# Tuning a minibinder against an MPN domain protein

The target was an MPN domain-containing protein from Tardibacter chloracetimidivorans, possibly a single domain of it. Its binding site was a largely hydrophobic helical surface, bordered by charged side chains and loops.

Target sequence: MPTHFMSDAAGQSYRRKADAAGWRALDNPEAAFDLLRPFFRDRSREHVCALFLNAEGQPCAMGTWAGEQGFVDLPLRQVFASGLAADAAAMIIAHNHPSGDPTPGPEDLRTTRDLARIGAMLGIRLVDHLVIAGERLTSMRAMRLI

Starting binder, 74 residues: MERLSRLIRSLEEALERLEAKEGFSFEDLVDIIYRFVSRAPRELADDPEARREFLREYRREVLEVLIREEERRR

Computed backbone of the complex, before any changes:
């Protein structure tokens, strides 16, 4: 199970908080990173965040995974169960590299392809995957890797 | 309506067979999903509302399978 998950009723609460924080424009990597930044303050460990979006492109739920799981061992079952429970139409995935290097590795690319393929079949489009290293950011969509 | 109901019933039967096994991988579930996602455009080609309803139904069915599997692991 994710370390933290917000679903139906919590998803509506999450959306209200998102609106108050200015979560209206998730149309570029910097806007998404600003929203996700608080979840990556602990730079010493690998964290993964899945931000789920409804059909209108608004945040509707979020799941976080931390510690020994890491992005390459991300439990896809739990990601998609979370997204389906939220009735998501899309998702943004983010994880950090404690090393300080935001360059996606080969296993990052492989896991991202799995997320995109399965997401397409379940109607949960992978909008972007952000690799975070401190204040540095790589958008895999901007690099045309997705 | 008759084609949509038949497709949903076929999906339910496939998922029931999957769950009857002692264990199944997530990839086994994805293979079933892929088969039905591939069929719906062909079988429901002239009925966009039926295609949307099928999408809603198979997402619900897949979620229920995942919830039951998670409960089994406890």
């Amino acid at each position: 199970m994710p370390t933290h998950f917000m679903s139906d009723a919590a998803g509506q609460s999450y959306r209200r908080k998102a609106d108050a924080a200015g979560w209206r424009a998730l149309d570029n990597p910097e806007a998404a990173f600003d929203l996700l930044r608080p979840f990556f303050r602990d730079r010493s460990r690998e964290h993964v965040c899945a931000l789920f979006l409804n059909a209108e492109g608004q945040p509707c739920a979020m799941g976080t995974w931390a510690g020994e799981q890491g992005f390459v061992d991300l439990p896809l079952r739990q990601v998609f169960a979370s997204g389906l429970a939220a009735d998501a139409a899309a998702m943004i995935i983010a994880h950090n590299h404690p090393s300080g290097d935001p360059t996606p590795g080969p296993e990052d690319l492989r896991t991202t392809r799995d997320l995109a393929r399965i997401g397409a079949m379940l109607g949960i489009r992978l909008v972007d995957h952000l690799v975070i290293a401190g204040e540095r950011l790589t958008s895999m969509r901007a690099m045309r890797l997705i | 309506m008759e084609r949509l109901s038949r497709l949903i019933r076929s999906l339910e039967e496939a998922l029931e067979r999957l769950e009857a096994k002692e264990g199944f991988s997530f990839e086994d579930l994805v293979d079933i999903i892929y088969r039905f996602v591939s069929r719906a455009p062909r079988e429901l080609a002239d009925d966009p509302e039926a295609r949307r309803e099928f999408l809603r139904e198979y997402r619900r069915e897949v979620l229920e399978v995942l919830i039951r599997e998670e409960e089994r692991r406890r």

All structures and binding effects described here were computed, not measured.

Binder helix 2 laid F26, V30, I33, Y34 and V37 across a patch including target L76, I118, M121 and L122. From helix 3, V62, L63 and L66 covered the area around target A81 and L84, while binder R59 reached the bordering loops. Each trial changed two binder residues and was compared with the reference, the best design so far.

## Trial 1: R to L at position 59, E to V at position 70

Predicted affinity was much lower than for the starting design. Binder R59 had formed a salt bridge with target D87 and hydrogen bonds to the target backbone at A88, L122 and G123. Leucine's side chain can do neither, a plausible reason why no reliable pose emerged.

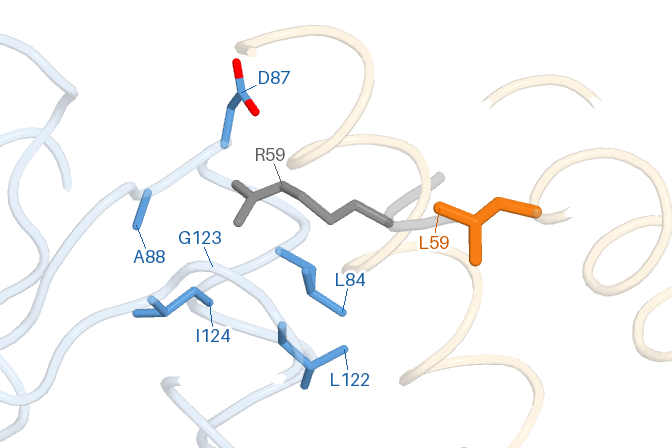
R to L at position 59, overlaid on the earlier pose near target D87 and A88, with the old side chain gray, the new orange and target residues blue. These views use one predicted model apiece and draw its polar contacts as dashes; the discussion ignores those that don't recur across predictions.

## Trial 2: Y to F at position 34, E to F at position 70

This pair was predicted to be very harmful. Binder Y34 had rested on target M121, and binder E70 had grazed target M1. The variant could not be placed reliably, and those modest contacts did not explain why.

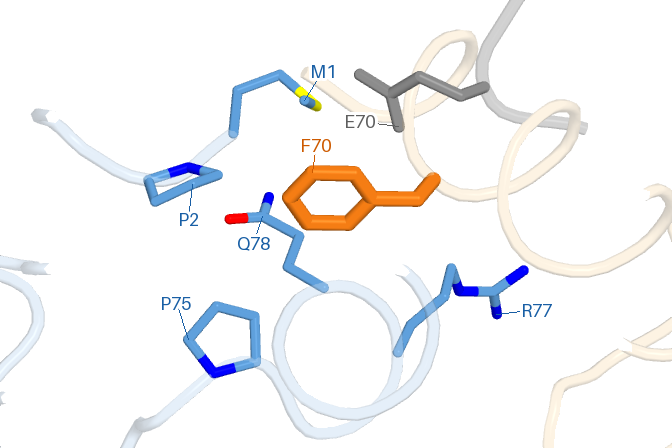
E to F at position 70, overlaid on the earlier pose near target M1 and R77.

## Trial 3: Y to D at position 34, R to Q at position 74

Predicted binding was stronger, and both changes entered the reference. Binder D34 still lay against target M121, now joined by binder I33 and Y58. Position 74, at the binder's tip, made no lasting contact before or after. Closer packing or a more negative charge may have helped, but neither change was tested alone.

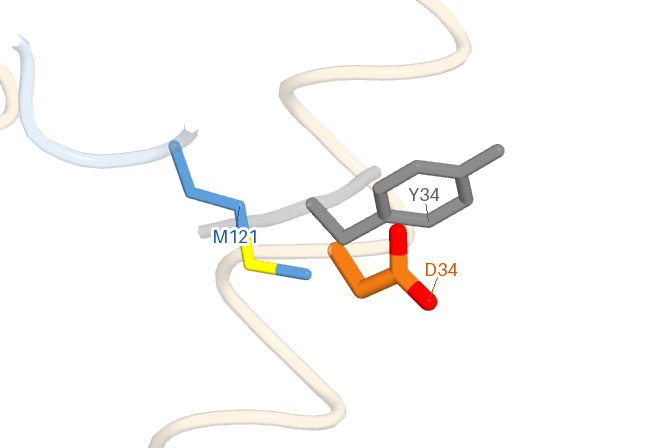
Y to D at position 34, beside target M121.

## Trial 4: E to Y at position 69, E to I at position 70

Predicted affinity fell far below that of the new reference. Binder position 69 lost its light touch on target R77, and position 70 traded a hydrogen bond to target M1's backbone for packing on target D114. The binder sat differently, suggesting that these helix 3 acids had helped orient it.

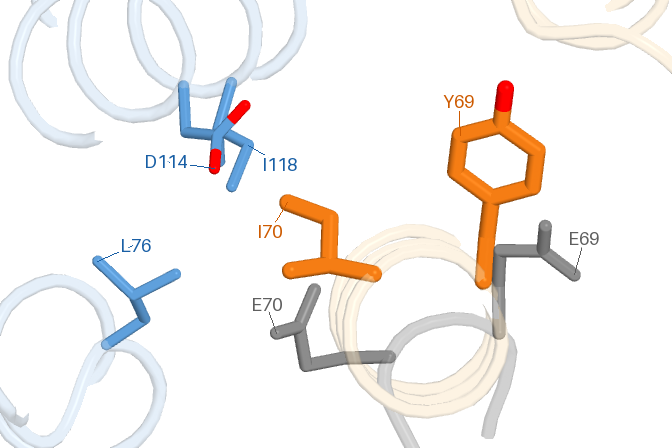
E to Y at position 69 and E to I at position 70, with the old binder overlaid on the new pose near target L76, D114 and I118.

## Trial 5: F to I at position 26, L to A at position 63

The smaller side chains gave much weaker predicted binding. Binder I26 kept target L76 and R77 and added I118, but binder A63 held only target L84, losing A81 and A85. Despite new contacts farther along helix 3, packing around target M121 and L122 thinned, which may have contributed.

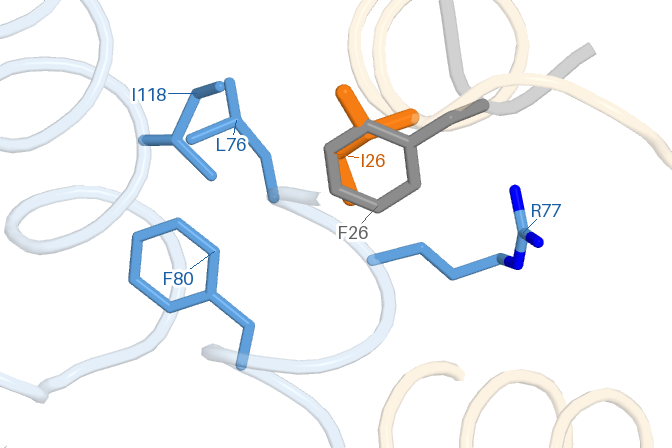
F to I at position 26, among target L76, R77, F80 and I118.

## Trial 6: L to F at position 66, E to H at position 70

Predicted affinity dropped sharply. Binder L66 had sat against target A81, where a ring may fit less well, and binder E70 had hydrogen-bonded to target M1. No dependable pose showed what replaced these contacts.

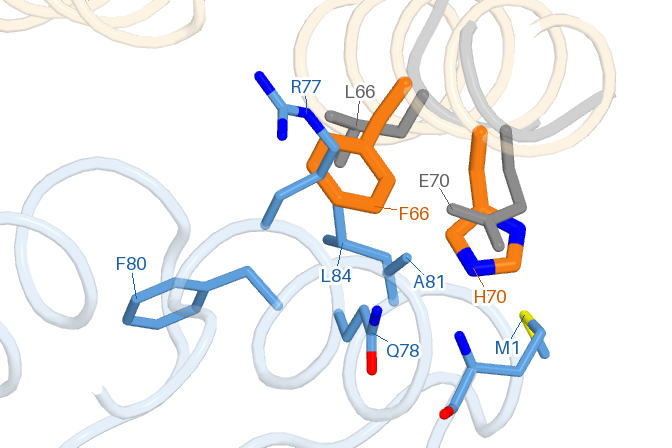
L to F at position 66 and E to H at position 70, overlaid on the earlier pose near target M1 and A81.

## Trial 7: D to E at position 34, E to D at position 70

Exchanging the acids was predicted to be harmless but no improvement, so the reference stayed. Binder E34 kept target M121 and added a salt bridge to R117, while binder D70 left target M1 to pair with R77. Lost packing by binder I33 and V37 may have offset these gains.

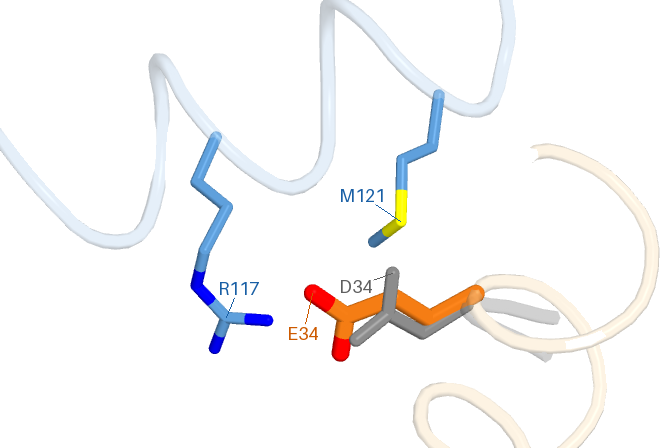
D to E at position 34, beside target R117 and M121.

## Trial 8: Y to D at position 58, R to L at position 59

Predicted binding was far weaker. Both original helix 3 residues had packed against target L122 and hydrogen-bonded to the target backbone. Losing that anchorage probably explained the lack of a reliable pose.

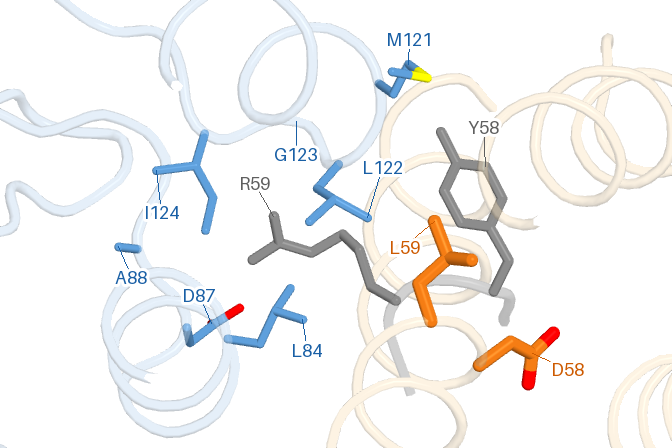
Y to D at position 58 and R to L at position 59, near target D87, M121 and L122.

## Trial 9: L to Y at position 66, E to R at position 69

These changes were predicted to be very harmful. The pose was uncertain, but tyrosine may have crowded the spot leucine had filled on target A81, and arginine may have repelled target R77, which glutamate had brushed.

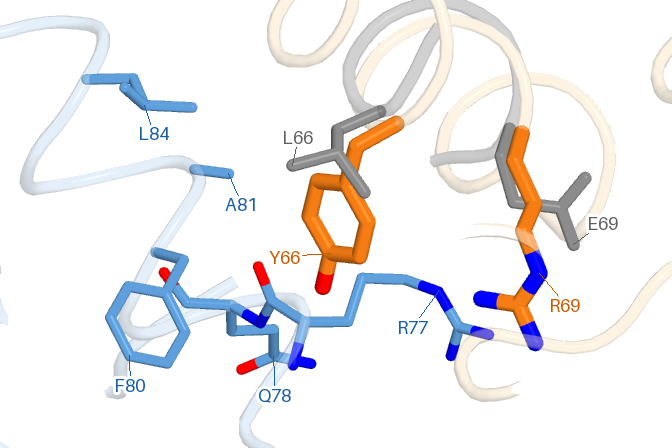
L to Y at position 66 and E to R at position 69, overlaid on the earlier pose near target R77 and A81.

## Trial 10: F to Y at position 26, L to V at position 55

Though conservative, the pair gave much lower predicted affinity. Binder Y26 kept target L76 and R77 and added I118. Binder V55 lost leucine's faint contacts around target L122, and binder R59 stopped packing there. These small differences did not clearly explain the loss.

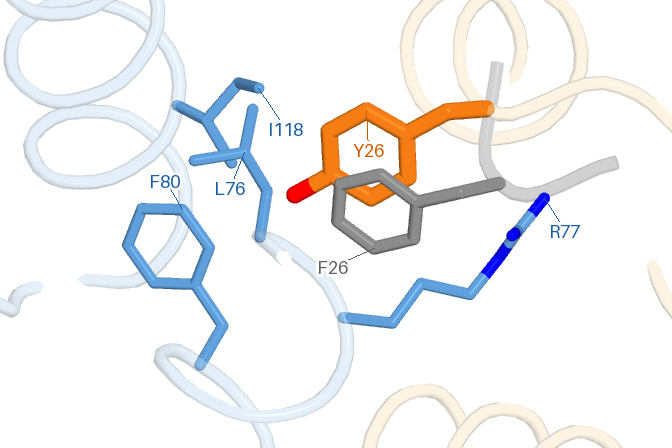
F to Y at position 26, among target L76, R77, F80 and I118.

## Trial 11: L to W at position 63, E to L at position 70

Predicted binding weakened greatly, with no trustworthy pose. Tryptophan may have been too large for leucine's seat on target A81, L84 and A85, and the binder glutamate that had bonded to target M1 was also gone.

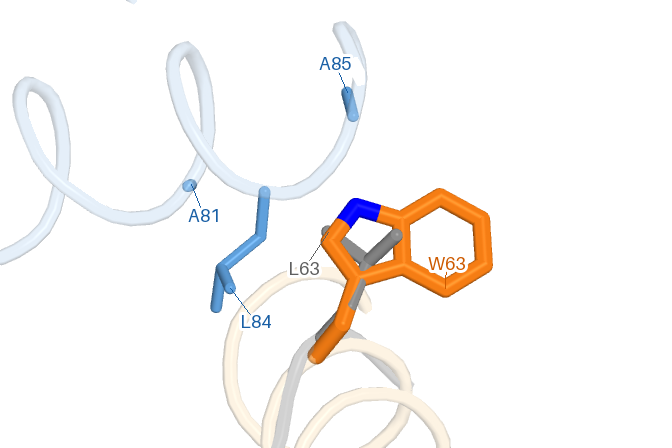
L to W at position 63, overlaid on the earlier pose at target A81, L84 and A85.

## Trial 12: V to K at position 30, L to R at position 55

The added positive charges were predicted to be very harmful. Binder R55 gained a salt bridge to target D87, but binder K30 lost valine's packing on target I118. The pose shifted, taking binder F26 off target L76 and R77, and the new contacts apparently could not compensate.

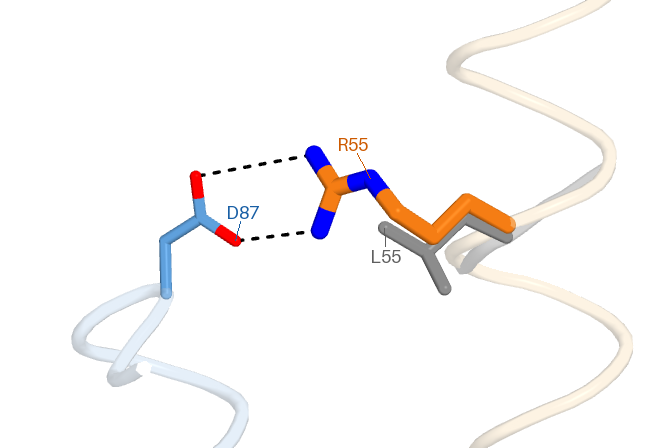
L to R at position 55 beside target D87, with the old binder overlaid on the new pose.

## Trial 13: D to T at position 34, L to I at position 63

Predicted affinity was far lower, and the binder's placement was unresolved. The old residues had packed on target M121 and around target L84, respectively. Both replacements branch close to the backbone, which may have suited these helical positions poorly.

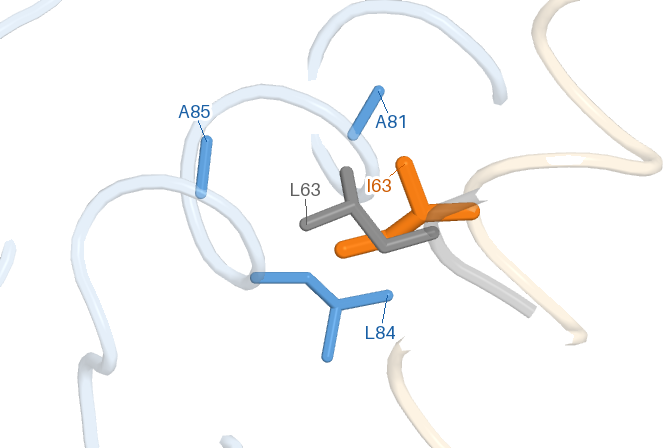
L to I at position 63, near target A81, L84 and A85.

## Trial 14: S to R at position 25, L to F at position 66

Much weaker predicted binding followed. Binder loop position 25 only grazed target R77, before and after. Binder F66 spread from target A81 onto R77 and L84, yet binder I33 and Y58 stopped packing on target M121. The ring may have gained local contact at the expense of overall fit.

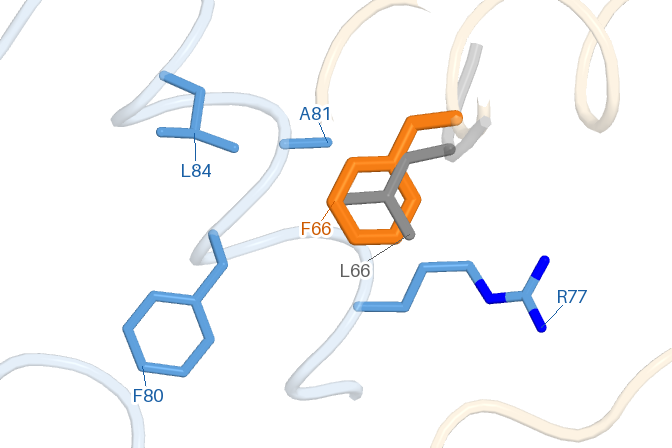
L to F at position 66, among target R77, F80, A81 and L84.

## Trial 15: V to A at position 30, L to E at position 66

The pair was predicted to do great harm. No reliable pose emerged, but alanine probably covered target I118 less well than valine, and glutamate brought charge where leucine had met nonpolar target A81.

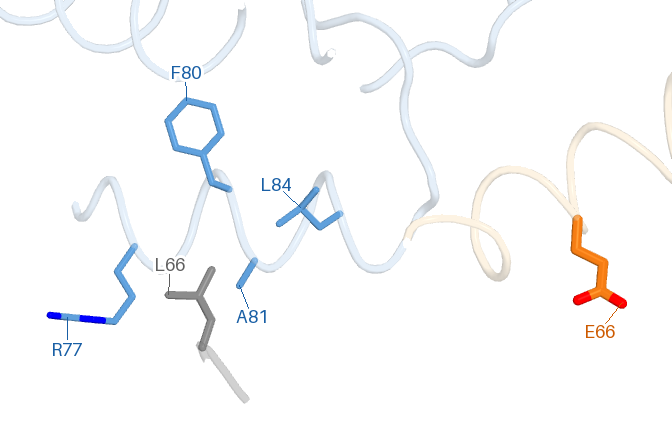
L to E at position 66, overlaid on the earlier pose near target R77 and A81.

## Trial 16: R to Y at position 59, L to M at position 63

Predicted affinity fell steeply, leaving the pose uncertain. Tyrosine could not reproduce arginine's salt bridge to target D87, and flexible methionine may have fitted around target L84 less snugly than leucine.

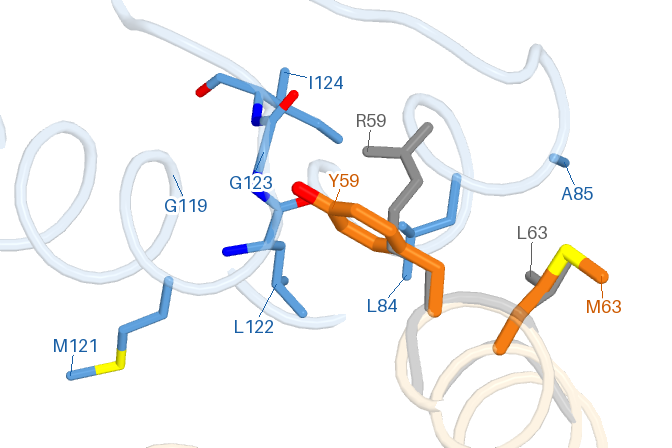
R to Y at position 59 and L to M at position 63, overlaid on the earlier pose near target L84, A85 and L122.

## Trial 17: V to F at position 30, E to L at position 70

Predicted binding was much weaker, and no placement was convincing. Phenylalanine may have overfilled valine's space against target I118, although removing the acid beside target M1 could also have been responsible.

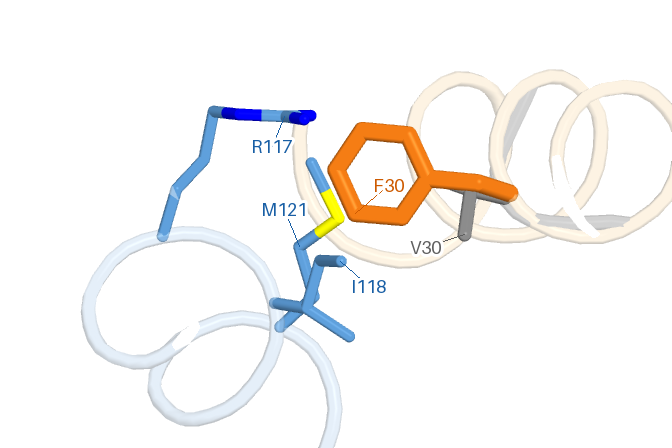
V to F at position 30, overlaid on the earlier pose near target R117, I118 and M121.

## Trial 18: R to Y at position 59, L to F at position 66

The two rings gave far lower predicted affinity and no dependable pose. They probably disturbed both arginine's polar network around target D87 and leucine's fit on target A81.

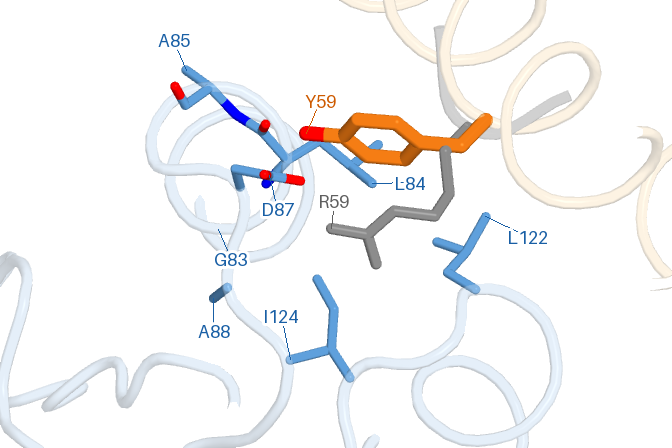
R to Y at position 59, overlaid on the earlier pose near target L84, D87 and A88.

## Trial 19: Y to F at position 58, E to D at position 69

Predicted affinity was higher, and the variant became the reference. Binder D69 formed a salt bridge with target R77, which glutamate had only brushed. Binder F58 lost tyrosine's hydrogen bond to target M121 and only skimmed M121 and L122. The bridge may have outweighed that loss, though the changes were not separated.

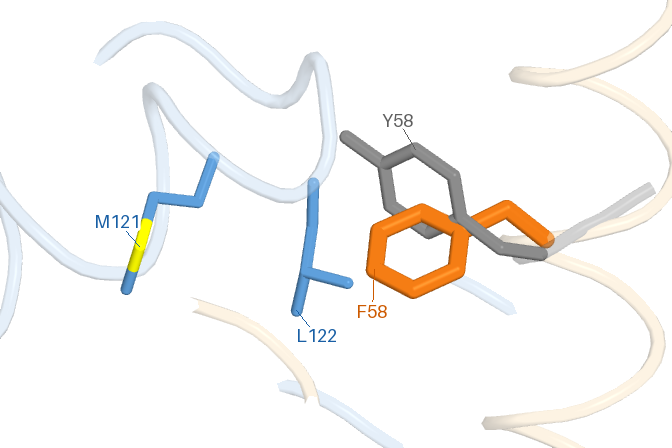
Y to F at position 58, beside target M121 and L122.

## The resulting design

The best design came from trial 19 and had stronger predicted binding than the start, with a confidently modelled interface. It carried Y to D at position 34, Y to F at position 58, E to D at position 69 and R to Q at position 74.

Final sequence: MERLSRLIRSLEEALERLEAKEGFSFEDLVDIIDRFVSRAPRELADDPEARREFLREFRREVLEVLIRDEERRQ

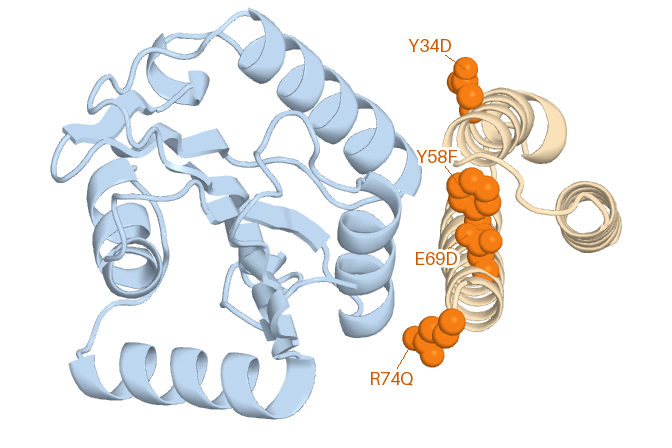
The final complex, with the target pale blue, the binder pale orange and side chains that differ from the start as orange spheres.

## What this target wanted from a binder

The predictions favored a closely fitted hydrophobic face. On binder helix 2, F26 met target L76 and R77, compact V30 met target I118, and I33 and V37 covered target M121. On helix 3, V62 and the leucines at 63 and 66 covered the patch around target A81 and L84. Binder R59 tied the edge to target D87 and the nearby backbone.

At the rim, the predictions favored acids at binder positions 34, 69 and 70, with D69 paired to target R77. Position 58 did not need its hydroxyl.

They disfavored replacing binder R59, resizing or charging the hydrophobic core, and making position 70 hydrophobic. Because every change came with a partner, these preferences remained inferences from paired results.